Fitting a nanobody to the helical face of a phage protein

How do you hold a surface that mixes exposed hydrocarbon with charge? That was the problem posed by this DNA binding protein from an unclassified Caudoviricetes virus. The site was mostly helical, with leucines and valines scattered among many carboxylates and a few arginines. Covering hydrocarbon is generally favorable, but covering a charge costs hydration that a partner has to repay. All structures and binding effects below were computed, so experiments might tell a different story.

Target sequence: MSEQTPYPQNRRLADARDDILTVHEFLDWCESQDIVLATPDDRDRLVKISEDTVTLVERSFGIDSAAVEAERRAMLESLRRPA

Starting nanobody: DVQLQASGGGSVQAGGSLRLSCVASQNIYDMRVMGWYRQVPGSQRERVALIAYGRTRYAGSVEGRFTISRDNAKNSIYLQMNNLKPEDSAVYYCRATGSGSYWGQGTQVTVSS

Structure prediction before any mutation:
Amino acid sequence: MSEQTPYPQNRRLADARDDILTVHEFLDWCESQDIVLATPDDRDRLVKISEDTVTLVERSFGIDSAAVEAERRAMLESLRRPA
Amino acid sequence: DVQLQASGGGSVQAGGSLRLSCVASQNIYDMRVMGWYRQVPGSQRERVALIAYGRTRYAGSVEGRFTISRDNAKNSIYLQMNNLKPEDSAVYYCRATGSGSYWGQGTQVTVSS
């Protein structure tokens, strides 16, 4: 009945990769202009985000970066121990 | 922590070629965004090339002349630079981004007319 898709997070990433790359190009441009991403704290002061940009961008596309890494490690493990 | 070691810079005549290498101290399989950047003293660092998610992107000024590549088995990324121009003279830095973001120390490229 259900079809299991191996490595679904990596599949989502592959489907969105051109858009994700374009966002990274924009963030590189922002960095070159001393423009930073910030969120307000409890007193509405802007504080630079602490999240790394790969994780942030992937999350904005509905992708869990930790799951991508886990899936990639599982892919490598399956190649090293075929039996 | 990942440490990046850039090399391959030098002096060449205009029209020449150089290949930059960037070797990581650890496995780069999980580094999803990697790139080369350059900086001339007094200017902001600019993106030259990105390699991510099986794709490459280039600054317009280097399109068709430069090629970025990665080799996960050697924990390395490369920048092949052809038809070099004096305007390409800069310190070149590699960068790798995954669960953290890391920069190499840079390698000088000098192109004389």

Numbering runs sequentially along each chain, with no antibody scheme. Every mutation was in the nanobody, and each candidate was built on and compared with the best design so far.

The first candidate, Y to M at position 29 and D to G at 30 in CDR1, plus R to S at 57 in CDR2, was predicted to have little effect on binding. M29 stayed against target R72 but lost L76, while G30 gave up both a salt bridge to target R73 and an unfavorable approach to E69. S57 replaced a salt bridge to target E25 with a hydrogen bond. Gains and losses may have cancelled, and the starting design stayed.

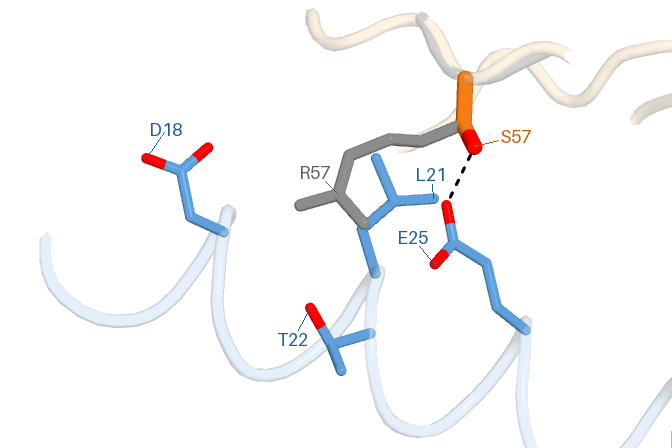
R to S at position 57 near target D18, L21, T22 and E25, with the old side chain gray, the new one orange and target residues blue. The close-ups each come from a single predicted structure, whose polar contacts are dashed; some don't hold up in repeat predictions, and the text doesn't count them.

After Y to D at position 53 in CDR2, with G to Q at 98 and S to L at 99 in CDR3, the modelled interface was plausibly far less stable. The nanobody could not be placed reliably. Its Y53 had rested on target L13, R17 and I20 and hydrogen bonded to E58. A carboxylate would cover that patch poorly and could repel E58, though the CDR3 mutations may have contributed.

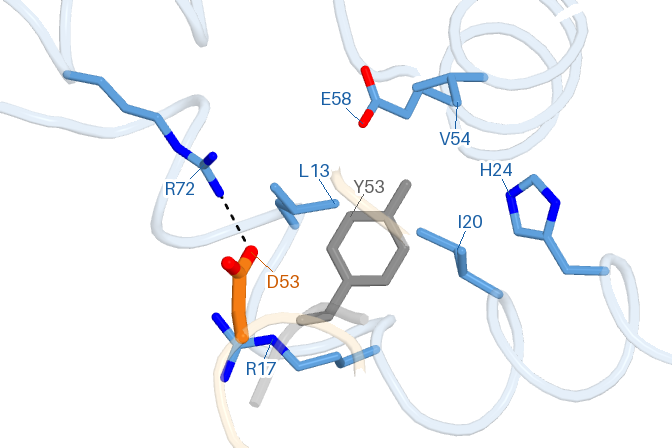
Y to D at position 53, with target L13, R17, I20 and E58.

With D to E at position 30, R to Y at 32 and V to F at 33, all in CDR1, predicted affinity fell sharply. No dependable pose emerged. The nanobody's R32 had formed salt bridges with target E58 and E69, which tyrosine cannot do. Phenylalanine may also have crowded the space by target H24 and V54.

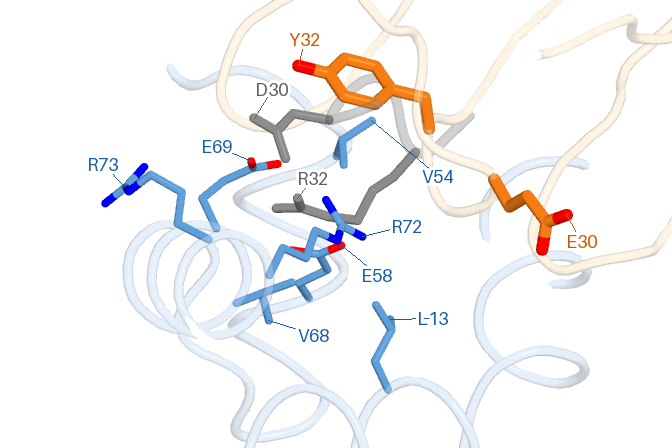
R to Y at position 32 and D to E at 30, with target E58, E69, R72 and R73.

R to K at position 57 with G to M at 98 was predicted to weaken binding. K57 kept the salt bridge to target E25 but lost arginine's hydrogen bonds to T22 and the D18 backbone. M98 only grazed target T55 and E69, and the nanobody's R32 lost contact with target V54 and the S65 backbone. Since serine at 57 had been tolerated, the disturbance around R32 may have mattered more.

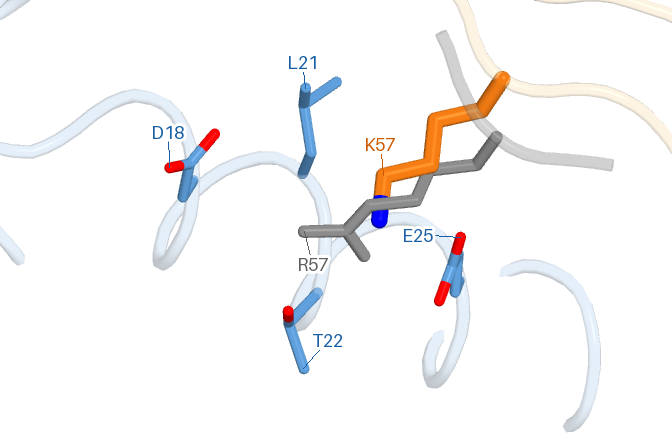
R to K at position 57, with target D18, L21, T22 and E25.

The interface after D to N at position 30 and Y to K at 53 was modelled as much less stable, with no trustworthy placement. Lysine might seem a match for target E58, but it offered no broad ring for L13 and I20 and would bring positive charge near R17. Asparagine also removed the charge that had paired with target R73.

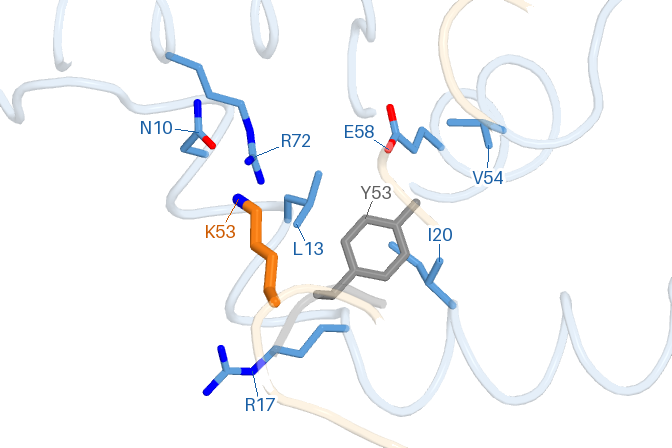
Y to K at position 53, overlaid on the earlier design's pose, with target L13, R17, I20 and E58.

Given R to Y at position 32 and R to H at 55 in CDR2, affinity was expected to drop steeply. The binding geometry was left uncertain. Besides losing R32's salt bridges, the nanobody traded R55, which had paired with target D18, for a shorter, mostly neutral residue. Removing cations from so acidic a surface was a likely cause.

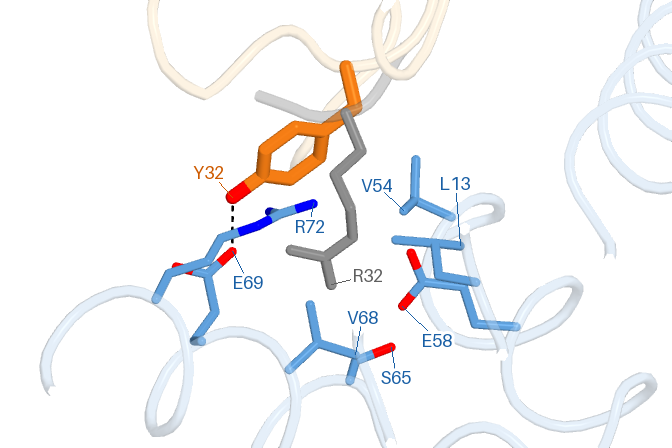
R to Y at position 32, with target V54, E58, S65, V68 and E69.

T to I at position 97 with G to R at 98, both in CDR3, weakened predicted binding. I97 touched target V54 just as threonine had, and R98 skimmed D52 and E69 without forming a salt bridge. In CDR1, Y29 lost target L76 and D30 drew away from E69. The added charge apparently bought nothing without a well-placed partner.

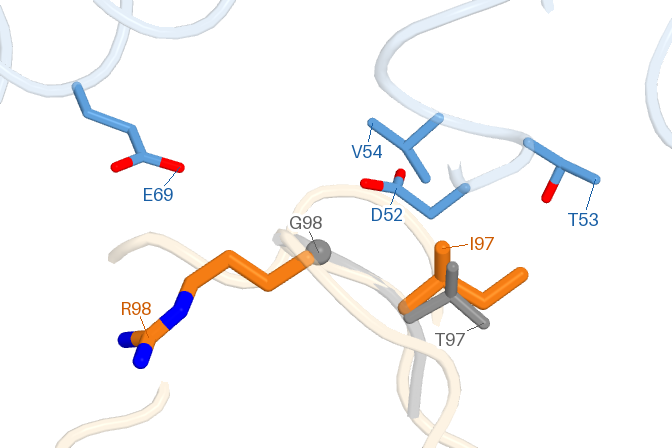
T to I at position 97 and G to R at 98, with target D52, V54 and E69.

Following D to Y at position 30 and A to W at 52 in CDR2, the computed interface was plausibly far less stable. No convincing pose was found. The nanobody's A52 had only brushed target L21, but a light contact need not mean room for tryptophan. Tyrosine near target E69 and R73 added bulk too, so crowding was possible at either spot.

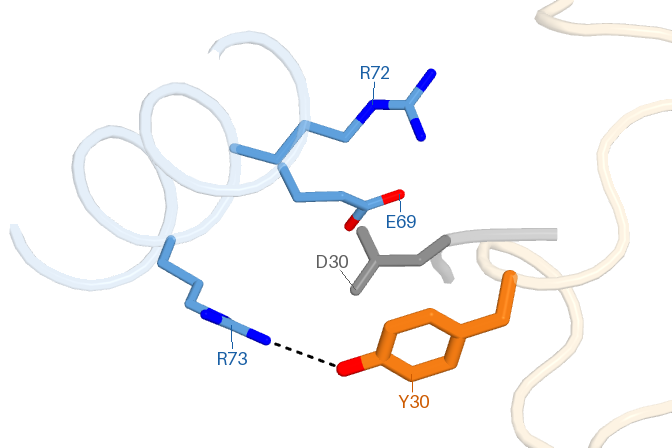
D to Y at position 30, with target E69, R72 and R73.

With Y to F at position 29, L to H at 50 in CDR2 and T to R at 97, predicted affinity rose. F29 kept contact with target R72 and L76 and added a backbone hydrogen bond to R72. H50 stayed on target L21 while hydrogen bonding to E25, and R97 exchanged contact with target V54 for a salt bridge to D28. The acidic helix thus gained polar partners, although no mutation could be credited alone. This became the best design so far.

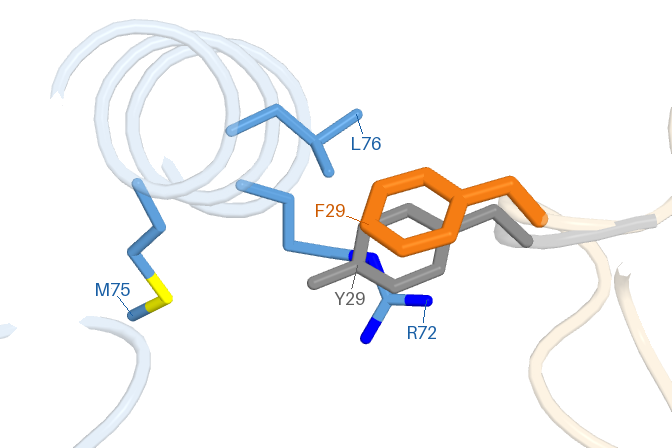
Y to F at position 29, with target R72, M75 and L76.

V to L at position 33, Y to I at 53 and S to Y at 99 were together predicted to weaken binding. L33 reached target V54 and Y99 hydrogen bonded to E69. However, I53 lost target I20 and the hydrogen bond to E58, and the nanobody's R32 lost its bond to the target S65 backbone. Hydrocarbon alone seemed an incomplete substitute for the tyrosine.

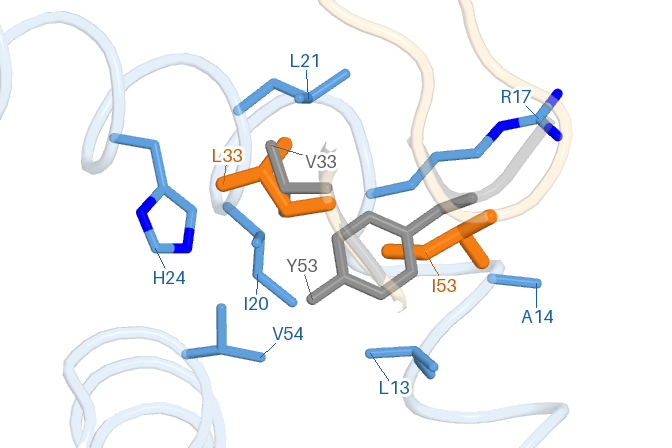
Y to I at position 53 and V to L at 33, with target L13, R17, I20, H24 and V54.

The modelled interface after R to P at position 32 and G to F at 54 in CDR2 was much less stable, and its arrangement was uncertain. Proline removed the salt bridges to target E58 and E69 and would restrict the loop. Replacing the glycine beside target R17 could have added strain or crowding.

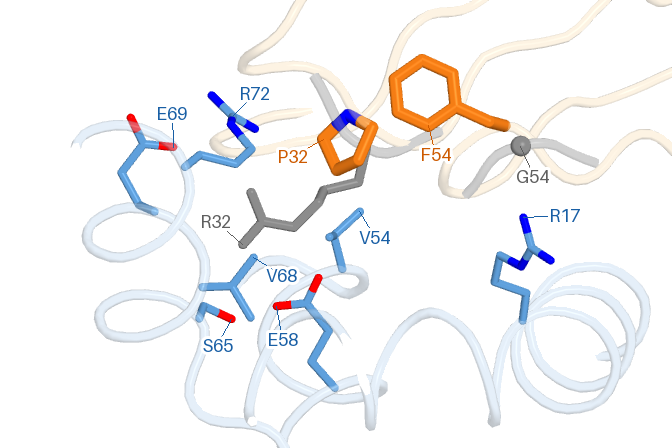
R to P at position 32 and G to F at 54, with target R17, E58 and E69.

With H back to L at position 50 and Y to H at 53, affinity was expected to stay put. L50 lost the hydrogen bond to target E25 but lay against L21, H24 and E25. H53 kept a ring on target L13 and R17 while losing I20 and E58. Unless the mutations offset each other, neither side chain's hydrogen bond was indispensable. They were not carried forward.

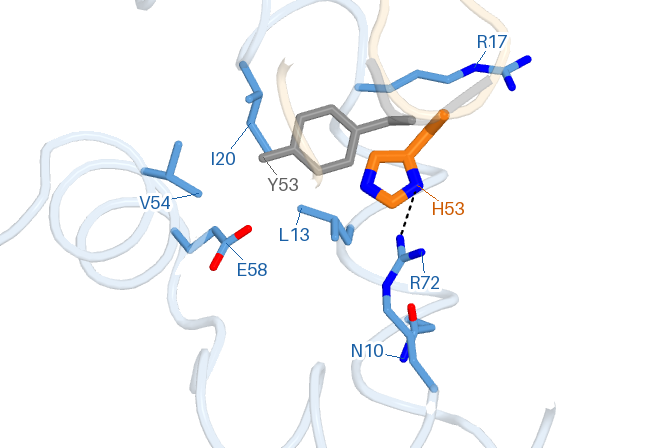
Y to H at position 53, with target L13, R17, I20 and E58.

H to F at position 50, with R to H at 95 and G to S at 98 in CDR3, was predicted to weaken binding greatly. The pose could not be settled. The nanobody's R95 had bridged to target D28 and E31, a job poorly suited to histidine, and F50 would have put a larger nonpolar ring beside target E25.

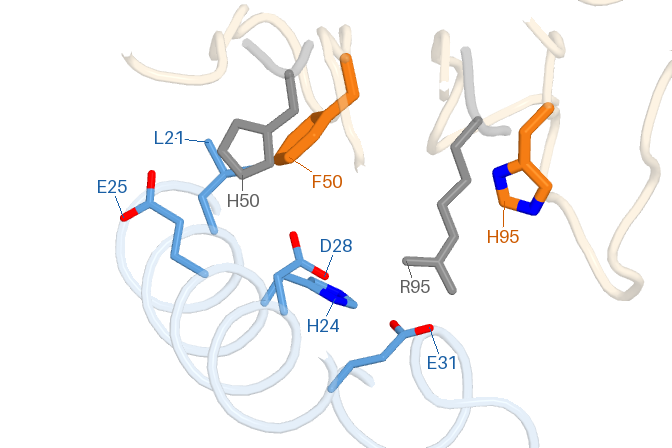
H to F at position 50 and R to H at 95, with target L21, E25, D28 and E31.

After D to S at position 30 and S to D at 101 in CDR3, the predicted interface was plausibly more stable. S30 gave up a salt bridge, by then with target R72, but no longer held a negative charge beside E69. D101 introduced a like-charge approach to target E31 where serine had made no lasting contact. Relief at position 30 was the easier explanation, though the contacts did not fully account for the gain. Both mutations were kept.

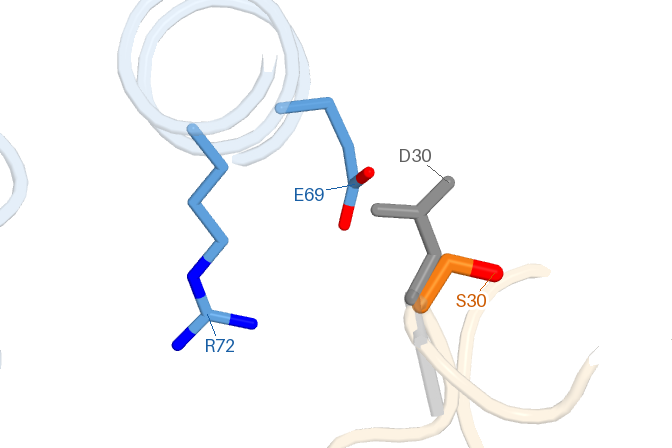
D to S at position 30, with target E69 and R72.

Given S to L at position 30 and R to K at 97, predicted affinity hardly moved. L30 reached target R72, R73 and L76, and K97 preserved the salt bridge to D28 while hydrogen bonding to H24. The nanobody's R32 lost its bridge to target E69, perhaps cancelling those gains. The best design so far was unchanged.

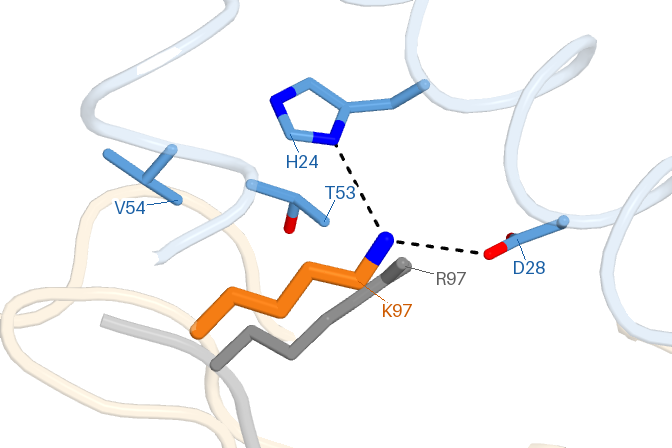
R to K at position 97, with target H24 and D28.

V to I at position 33 with G to M at 98 improved predicted binding. I33 stayed on target H24, and M98 settled against E69, where glycine had offered no side chain. Nanobody Y53 added close contact with target E58, although framework Y37 lost D28. A snugger fit was plausible, but M98 had also appeared in a weaker candidate, so any benefit probably depended on its neighbors. Both mutations were carried forward.

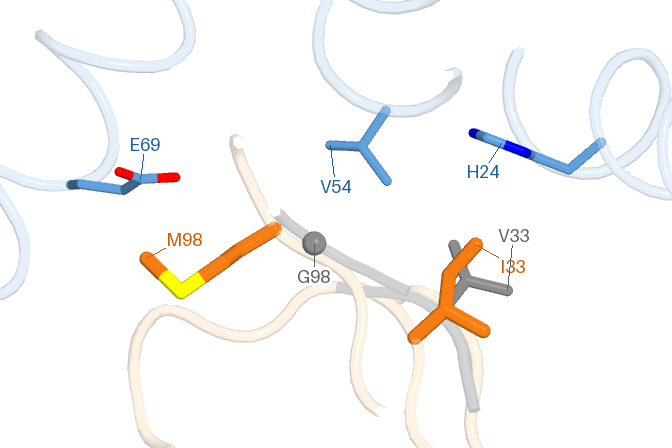
G to M at position 98 and V to I at 33, with target H24, V54 and E69.

The interface after R to M at position 32 and H to W at 50 was modelled as far less stable. M32 touched target L13, V54 and R72 but lost the salt bridges to E58 and E69 and the bond to the S65 backbone. W50 spread over target L21, H24, E25 and D28, which histidine had by then largely left alone. Extra nonpolar contact apparently could not repay the lost charge pairing. These mutations were dropped.

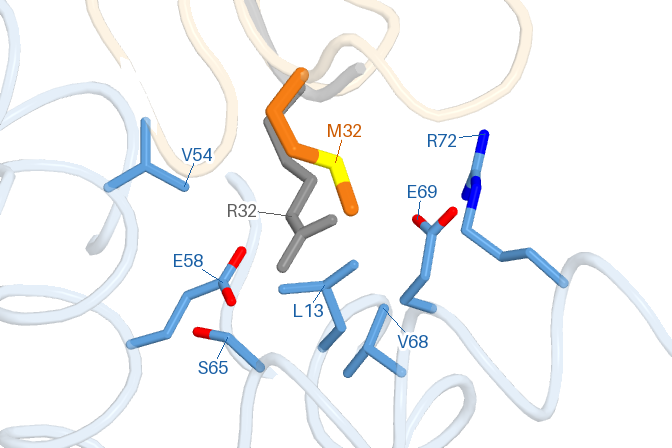
R to M at position 32, with target L13, V54, E58, E69 and R72.

The best design overall therefore carried F29, S30, I33, H50, R97, M98 and D101. It was predicted to bind far better than the start, with a confidently modelled interface.

Final nanobody: DVQLQASGGGSVQAGGSLRLSCVASQNIFSMRIMGWYRQVPGSQRERVAHIAYGRTRYAGSVEGRFTISRDNAKNSIYLQMNNLKPEDSAVYYCRARMSGDYWGQGTQVTVSS

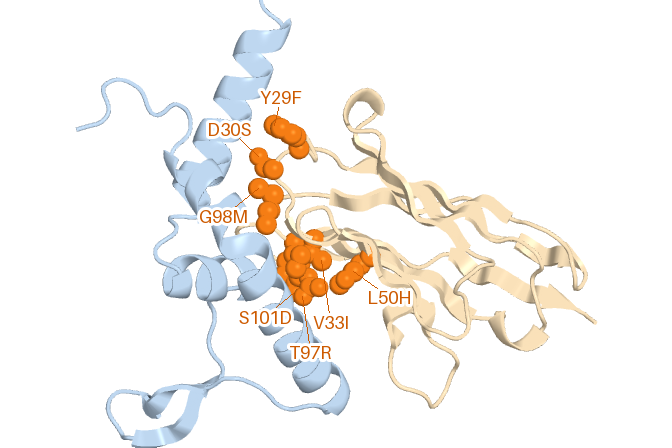
The whole final complex, with the target pale blue, the nanobody pale orange and side chains that differ from the start as orange spheres.

The predictions favored a binder that met this target's carboxylates with well-placed cations. The clearest case was nanobody R32, between target E58 and E69: every candidate replacing it fared far worse, though it was never mutated alone. Nanobody R47, R55, R57, R95 and R97 served the acidic stripe of target D18, E25, D28 and E31, with lysine tolerated at 97 and serine at 57.

Between the charges, the predictions favored a ring at nanobody position 53 over target L13, R17 and I20, phenylalanine at 29 against R72, M75 and L76, and isoleucine at 33 on H24. An uncharged serine at 30 and methionine at 98 suited the surroundings of target E69 in the final design. The things to avoid, each seen only alongside other mutations, were a charged residue at 53, large aromatics at 30, 33, 50, 52 or 54, and trading away the salt bridges at 32 or 95.